Shaping a minibinder against ribosomal protein uL18

A lone histidine, hemmed in by arginines, marks the helical face of the target, large ribosomal subunit protein uL18. Beside this positively charged helix lie a small sheet and its loops. Nothing here has been tested at the bench: structures and changes in binding alike are computed.

Target sequence: MRRSSENKNSRRQIRHARVRARVSGTKEKPRLSVFRSLRNITVQLIDDTASKTLCQSGGKEVGKEKVENYSGKCAVAYLAGKKLAEKAKALGVTKAVFDRGGYQYHGRVAALAAGARDGGLEF

Starting binder: QSMLERFLEIADEYFDKNGALNVSFQQFVNYAERQVGRPLLPYEREIVRTIYEVYREDALELANQ

The 65-residue binder initially meets the target through its first and third helices. Each variant is made from, and compared with, the best design so far, called the reference. Swapped residues always belong to the binder.

1. This variant has valine in place of Ala32, in helix 2, and serine in place of Glu46, in helix 3; neither original touches the target steadily. With these swaps, the target is predicted to be engaged far better, and the variant becomes the reference. Ser46 hydrogen-bonds to target Arg31 and Ser33, while Val32 makes no steady contact. Binder Phe25 gains target Phe35, and the backbones of binder Pro42 and Tyr43 bond to target Gln44, although binder Leu4 loses its contact. A smaller residue at 46 may let the binder settle against the sheet, but neither swap is tested alone.

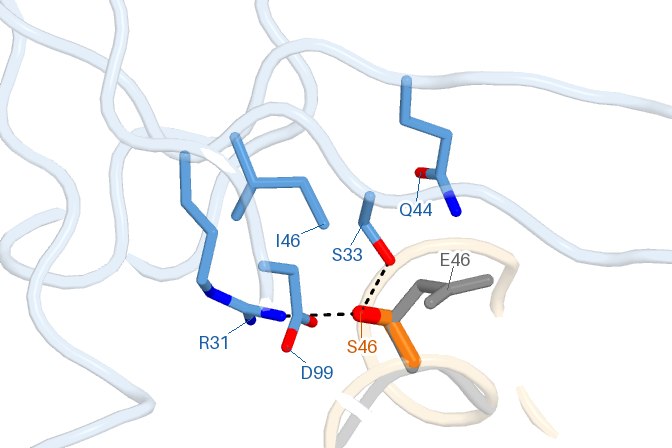
Serine in place of Glu46 near target Arg31 and Ser33, with the old binder overlaid on the new pose (old side chain gray, new orange, target blue). In every panel, a dashed line is a polar contact in that particular model; the description keeps to bonds found in a majority of the models.

2. Tryptophan in place of Asp16 (helix 1) accompanies lysine in place of Val54 (helix 3). The aspartate pairs with target Lys8 and Arg12; the valine rests against target Arg15, Arg18, Val19 and Arg22. Modelling suggests a binder far less able to bind, and the reference stands. No reliable pose emerges. Removing an acid and pushing a positive charge among arginines could both be costly.

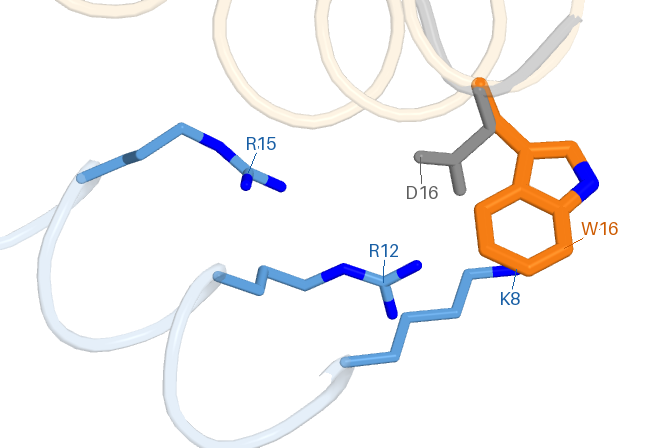
Tryptophan in place of Asp16, overlaid on the earlier pose near target Lys8, Arg12 and Arg15.

3. Tyrosine stands in place of Glu5 (helix 1), which pairs with target Arg20, and histidine in place of Pro42 (helix 3), whose backbone bonds to target Gln44. The swaps are expected to weaken the complex greatly and are dropped. The binder cannot be placed with confidence, perhaps because a salt bridge goes, or because proline helps shape the start of helix 3.

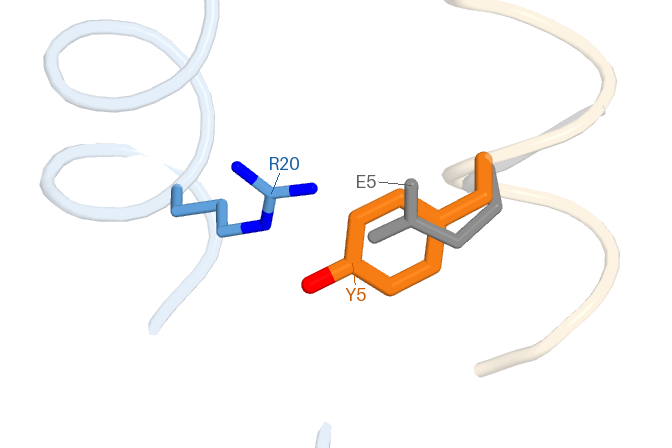
Tyrosine in place of Glu5, overlaid on the earlier pose beside target Arg20.

4. Methionine appears in place of Arg49, a helix 3 residue that leans on and hydrogen-bonds to target Tyr103. The variant is predicted to bind more strongly and becomes the reference. Met49 lies against both Phe35 and Tyr103 of the target. A flexible, nonpolar chain probably suits these aromatic rings, and it removes a positive charge facing a basic protein.

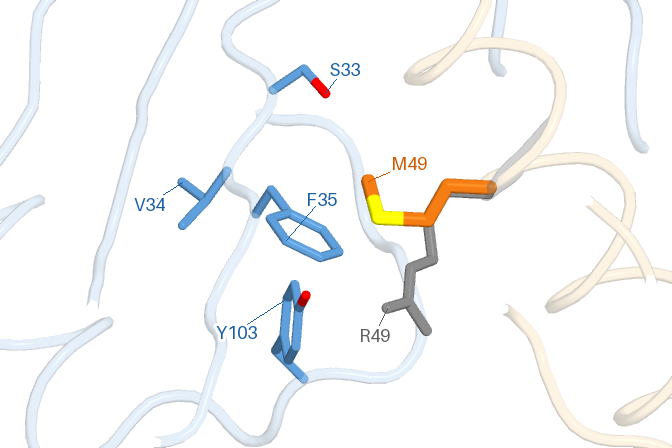
Methionine in place of Arg49, with target Phe35 and Tyr103.

5. Glutamate in place of Asp16, the partner of target Lys8 and Arg12, comes with arginine in place of Met49, which touches the two aromatic rings. Against the target, this variant performs worse in the model and is set aside. Glu16 adds a salt bridge to target Arg15, but Arg49 retains only a hydrogen bond to Tyr103. Given variant 4, the returning arginine is the likelier cause.

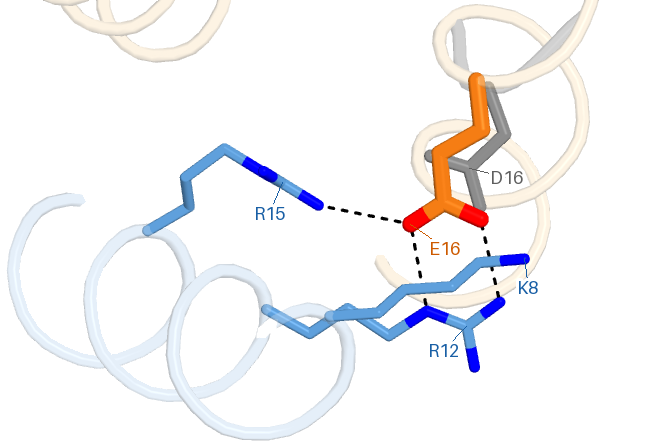
Glutamate in place of Asp16, with target Lys8, Arg12 and Arg15.

6. Methionine in place of Glu5 is combined with asparagine in place of Glu61 (helix 3); the glutamates pair with target Arg20 and Arg18, respectively. Predicted engagement is far worse, so the reference holds. Neither newcomer finds a steady partner, the binder shifts, and contacts with the target's Phe35, Gln44 and Ile46 are lost. These outlying charges may help hold the binder in register.

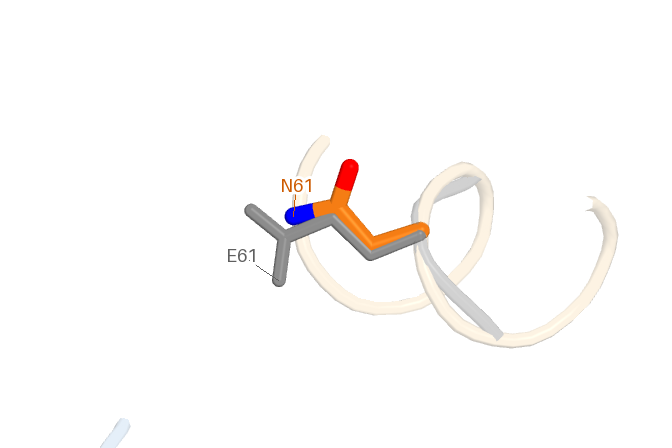
Asparagine in place of Glu61, with the old binder overlaid on the new pose and no target residue near enough to draw.

7. This variant carries serine in place of Asp12 (helix 1) and histidine in place of Arg45 (helix 3). The aspartate touches target Arg12, pairs with Arg15 and hydrogen-bonds to His16; binder Arg45 only grazes target Phe35. The swaps are predicted to leave the binder far less able to bind, and are discarded. No dependable pose is found. The well-connected aspartate is the more obvious loss, though the histidine may contribute.

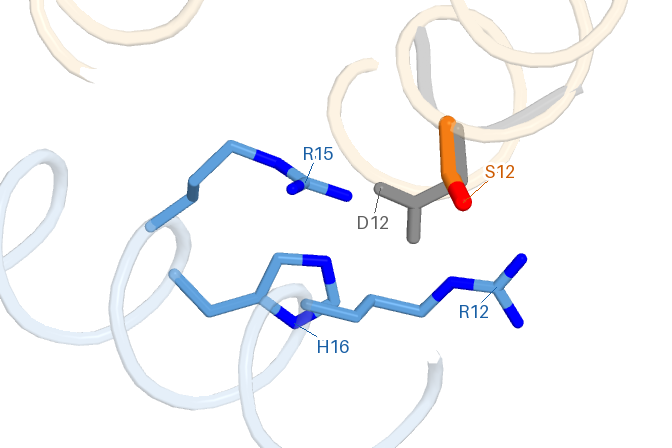
Serine in place of Asp12, overlaid on the earlier pose near target Arg12, Arg15 and His16.

8. In helix 3, tyrosine sits in place of Ser46, which bonds to target Arg31 and Ser33, and leucine in place of Glu53, which rests on target Gly101 and Gly102. A much weaker complex is expected, and the reference remains. Leu53 keeps the glycine contacts. Tyr46 lies on target Ser33, Gln44 and Ile46 and bonds to Thr42, but the serine's hydrogen bonds disappear, as does the backbone bond from binder Pro42. The ring may prop the binder off the sheet.

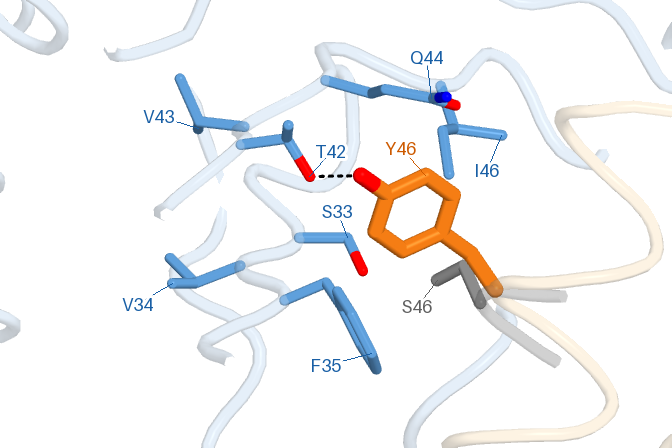
Tyrosine in place of Ser46, with target Ser33, Thr42, Gln44 and Ile46.

9. Glutamate in place of Pro42, whose backbone bonds to target Gln44, joins lysine in place of Arg45, which brushes target Phe35. The variant appears in the model to bind far less strongly and is not kept. Neither new residue holds a contact, and binder Glu53 leaves target Gly101. Even an acid is thus no assured gain, possibly because the proline's geometry matters more.

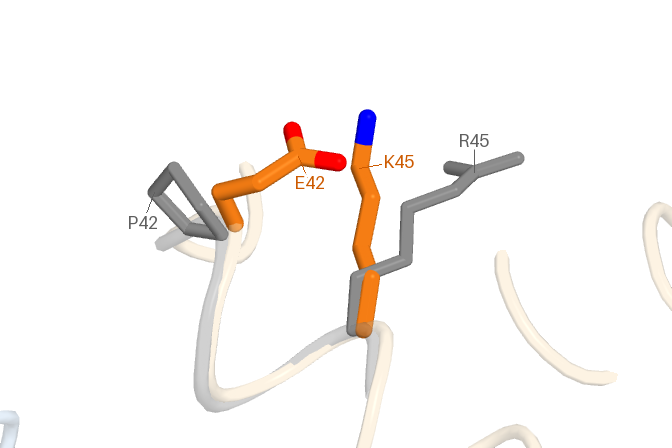
Glutamate in place of Pro42 and lysine in place of Arg45, with the old binder overlaid on the new pose and no target residue within drawing range.

10. Leucine in place of Asp16, the partner of target Lys8 and Arg12, is paired with threonine in place of Tyr43 (helix 3), which lies on target Ile46 and Ser51 and bonds through its backbone to Gln44. Computed performance is far worse, leaving the reference unchanged. Leu16 has no lasting contact, while Thr43 touches target Ser51, Lys52 and Thr53 but loses Ile46 and Gln44. Either the missing charge or the missing ring could be responsible.

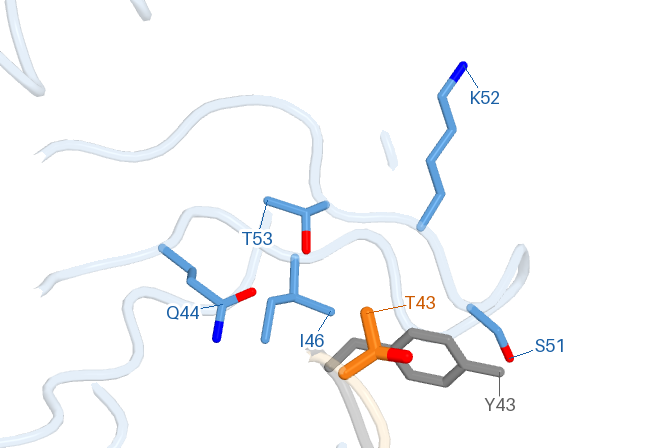
Threonine in place of Tyr43, with target Gln44, Ile46, Ser51, Lys52 and Thr53.

11. Serine is put in place of Met49, which lies against target Phe35 and Tyr103. With this swap, the target is predicted to be engaged far worse, and methionine stays. Ser49 makes no steady contact. Position 49 apparently needs length to reach the rings, which arginine also offers, and does best when that length is nonpolar.

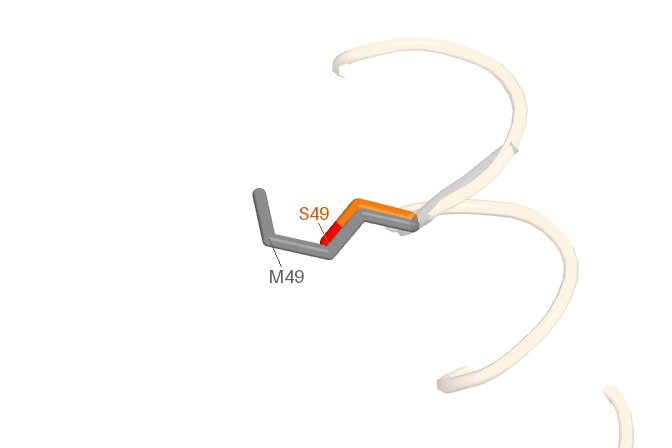
Serine in place of Met49, with the old binder overlaid on the new pose and no target residue close enough to show.

12. Tyrosine in place of Ser46, the partner of target Arg31 and Ser33, now comes with lysine in place of Glu53, which rests on the target's glycine loop. The modelled binder is far less able to bind and is passed over. It moves, losing sheet contacts, and both new residues merely skim target Arg22. Tyrosine is common to this variant and variant 8, but so is the loss of Glu53, so crowding and charge cannot be separated.

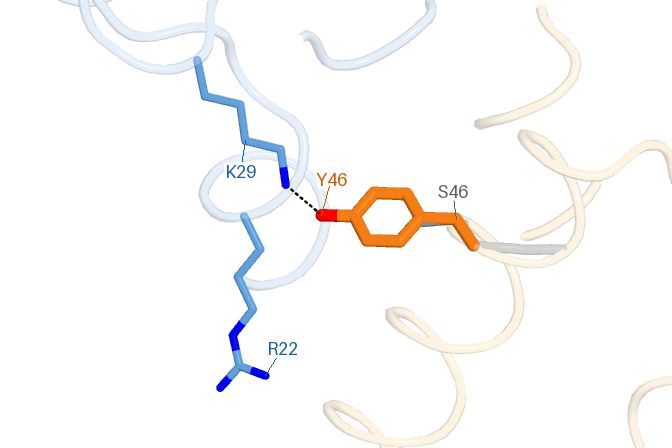
Tyrosine in place of Ser46 near target Arg22 and Lys29, with the old binder overlaid on the new pose.

13. In helix 3, phenylalanine stands in place of Tyr55, which lies on target Arg15 and bonds to His16, and alanine in place of Leu62, which grazes target Arg11. The complex is expected to be about as strong, and the reference is retained. Phe55 still meets Arg15, Ala62 still grazes Arg11, and binder Asp16 loses some contact. The tyrosine's hydrogen bond seems dispensable here.

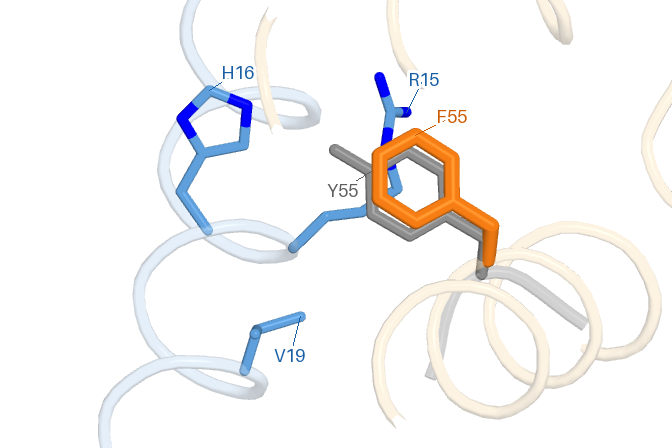
Phenylalanine in place of Tyr55, with target Arg15, His16 and Val19.

14. Isoleucine appears in place of Leu8, a helix 1 residue nestled against target His16 and Val19. Predicted binding is about as strong, so leucine stays. Ile8 touches the same residues, suggesting that this patch accepts either shape of aliphatic chain.

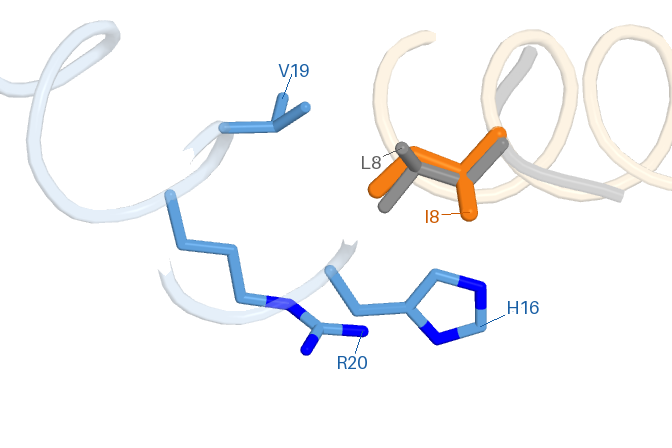
Isoleucine in place of Leu8, with target His16, Val19 and Arg20.

15. Helix 3 receives tryptophan in place of Glu57, which pairs with target Arg22, and glutamate in place of Asp58, which pairs with target Arg11, Arg15 and Arg18. The variant performs better in the model and becomes the reference. Trp57 only brushes Arg18; Glu58 lies along Arg11 and Arg15, pairing with the latter. Binder Glu53 takes over Arg22, and binder Thr50 gains target Val19. Improved packing may outweigh the lost salt bridges, though neither swap can be credited alone.

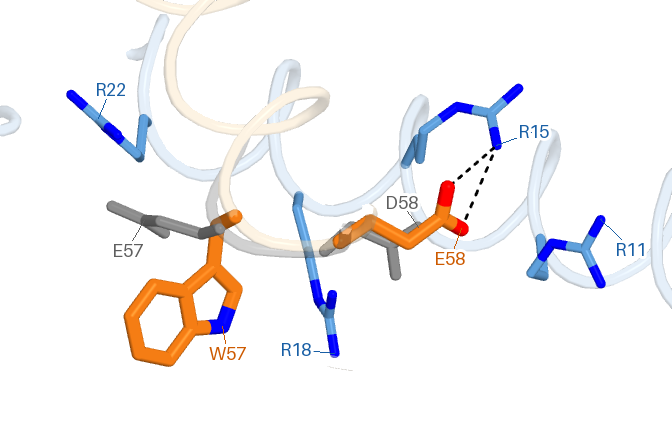
Tryptophan in place of Glu57 and glutamate in place of Asp58, with target Arg11, Arg15, Arg18 and Arg22.

16. Aspartate is put in place of both Glu5, the partner of target Arg20, and Ser46, the partner of target Arg31 and Ser33. Predicted engagement is far worse, and the swaps are dropped. Asp5 keeps its salt bridge and Asp46 pairs with Arg31 while bonding to Ser33, although binder Thr50 loses target Val19. These contacts hardly explain so large a decline; burying a charge at 46 may be costly.

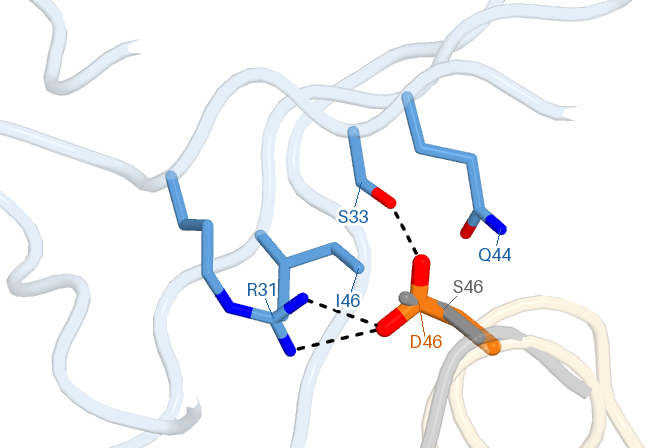
Aspartate in place of Ser46, with target Arg31, Ser33, Gln44 and Ile46.

The best design overall is variant 15, carrying Val32, Ser46, Met49, Trp57 and Glu58. Its interface is modelled confidently, and it is predicted to bind far better than the starting design.

Final binder: QSMLERFLEIADEYFDKNGALNVSFQQFVNYVERQVGRPLLPYERSIVMTIYEVYRWEALELANQ

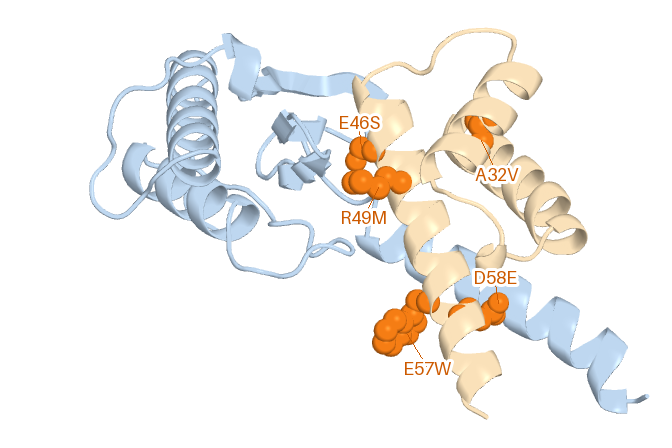
The final complex, with the target pale blue, the binder pale orange and side chains changed from the start as orange spheres.

Along the target's basic helix, the predictions favor acids at binder positions 5, 12, 16, 53 and 58, facing Arg20, Arg12, Arg15 and Arg22. These surround a largely nonpolar centre, where binder Leu8, Ile47, Thr50, Ile51 and Val54 cover target Val19 and Val23. Position 8 accepts isoleucine, and the ring at 55 apparently needs no hydroxyl. At the sheet, they favor a small, neutral hydrogen-bonding residue at 46, a long nonpolar chain at 49 that meets target Phe35 alongside binder Phe25, and Pro42 and Tyr43 bonding through their backbones to target Gln44. They disfavor a short or positive residue at 49 and, on the evidence of paired swaps only, bulk or charge at 46, lysine at 53 or 54, and removal of the acids in helix 1.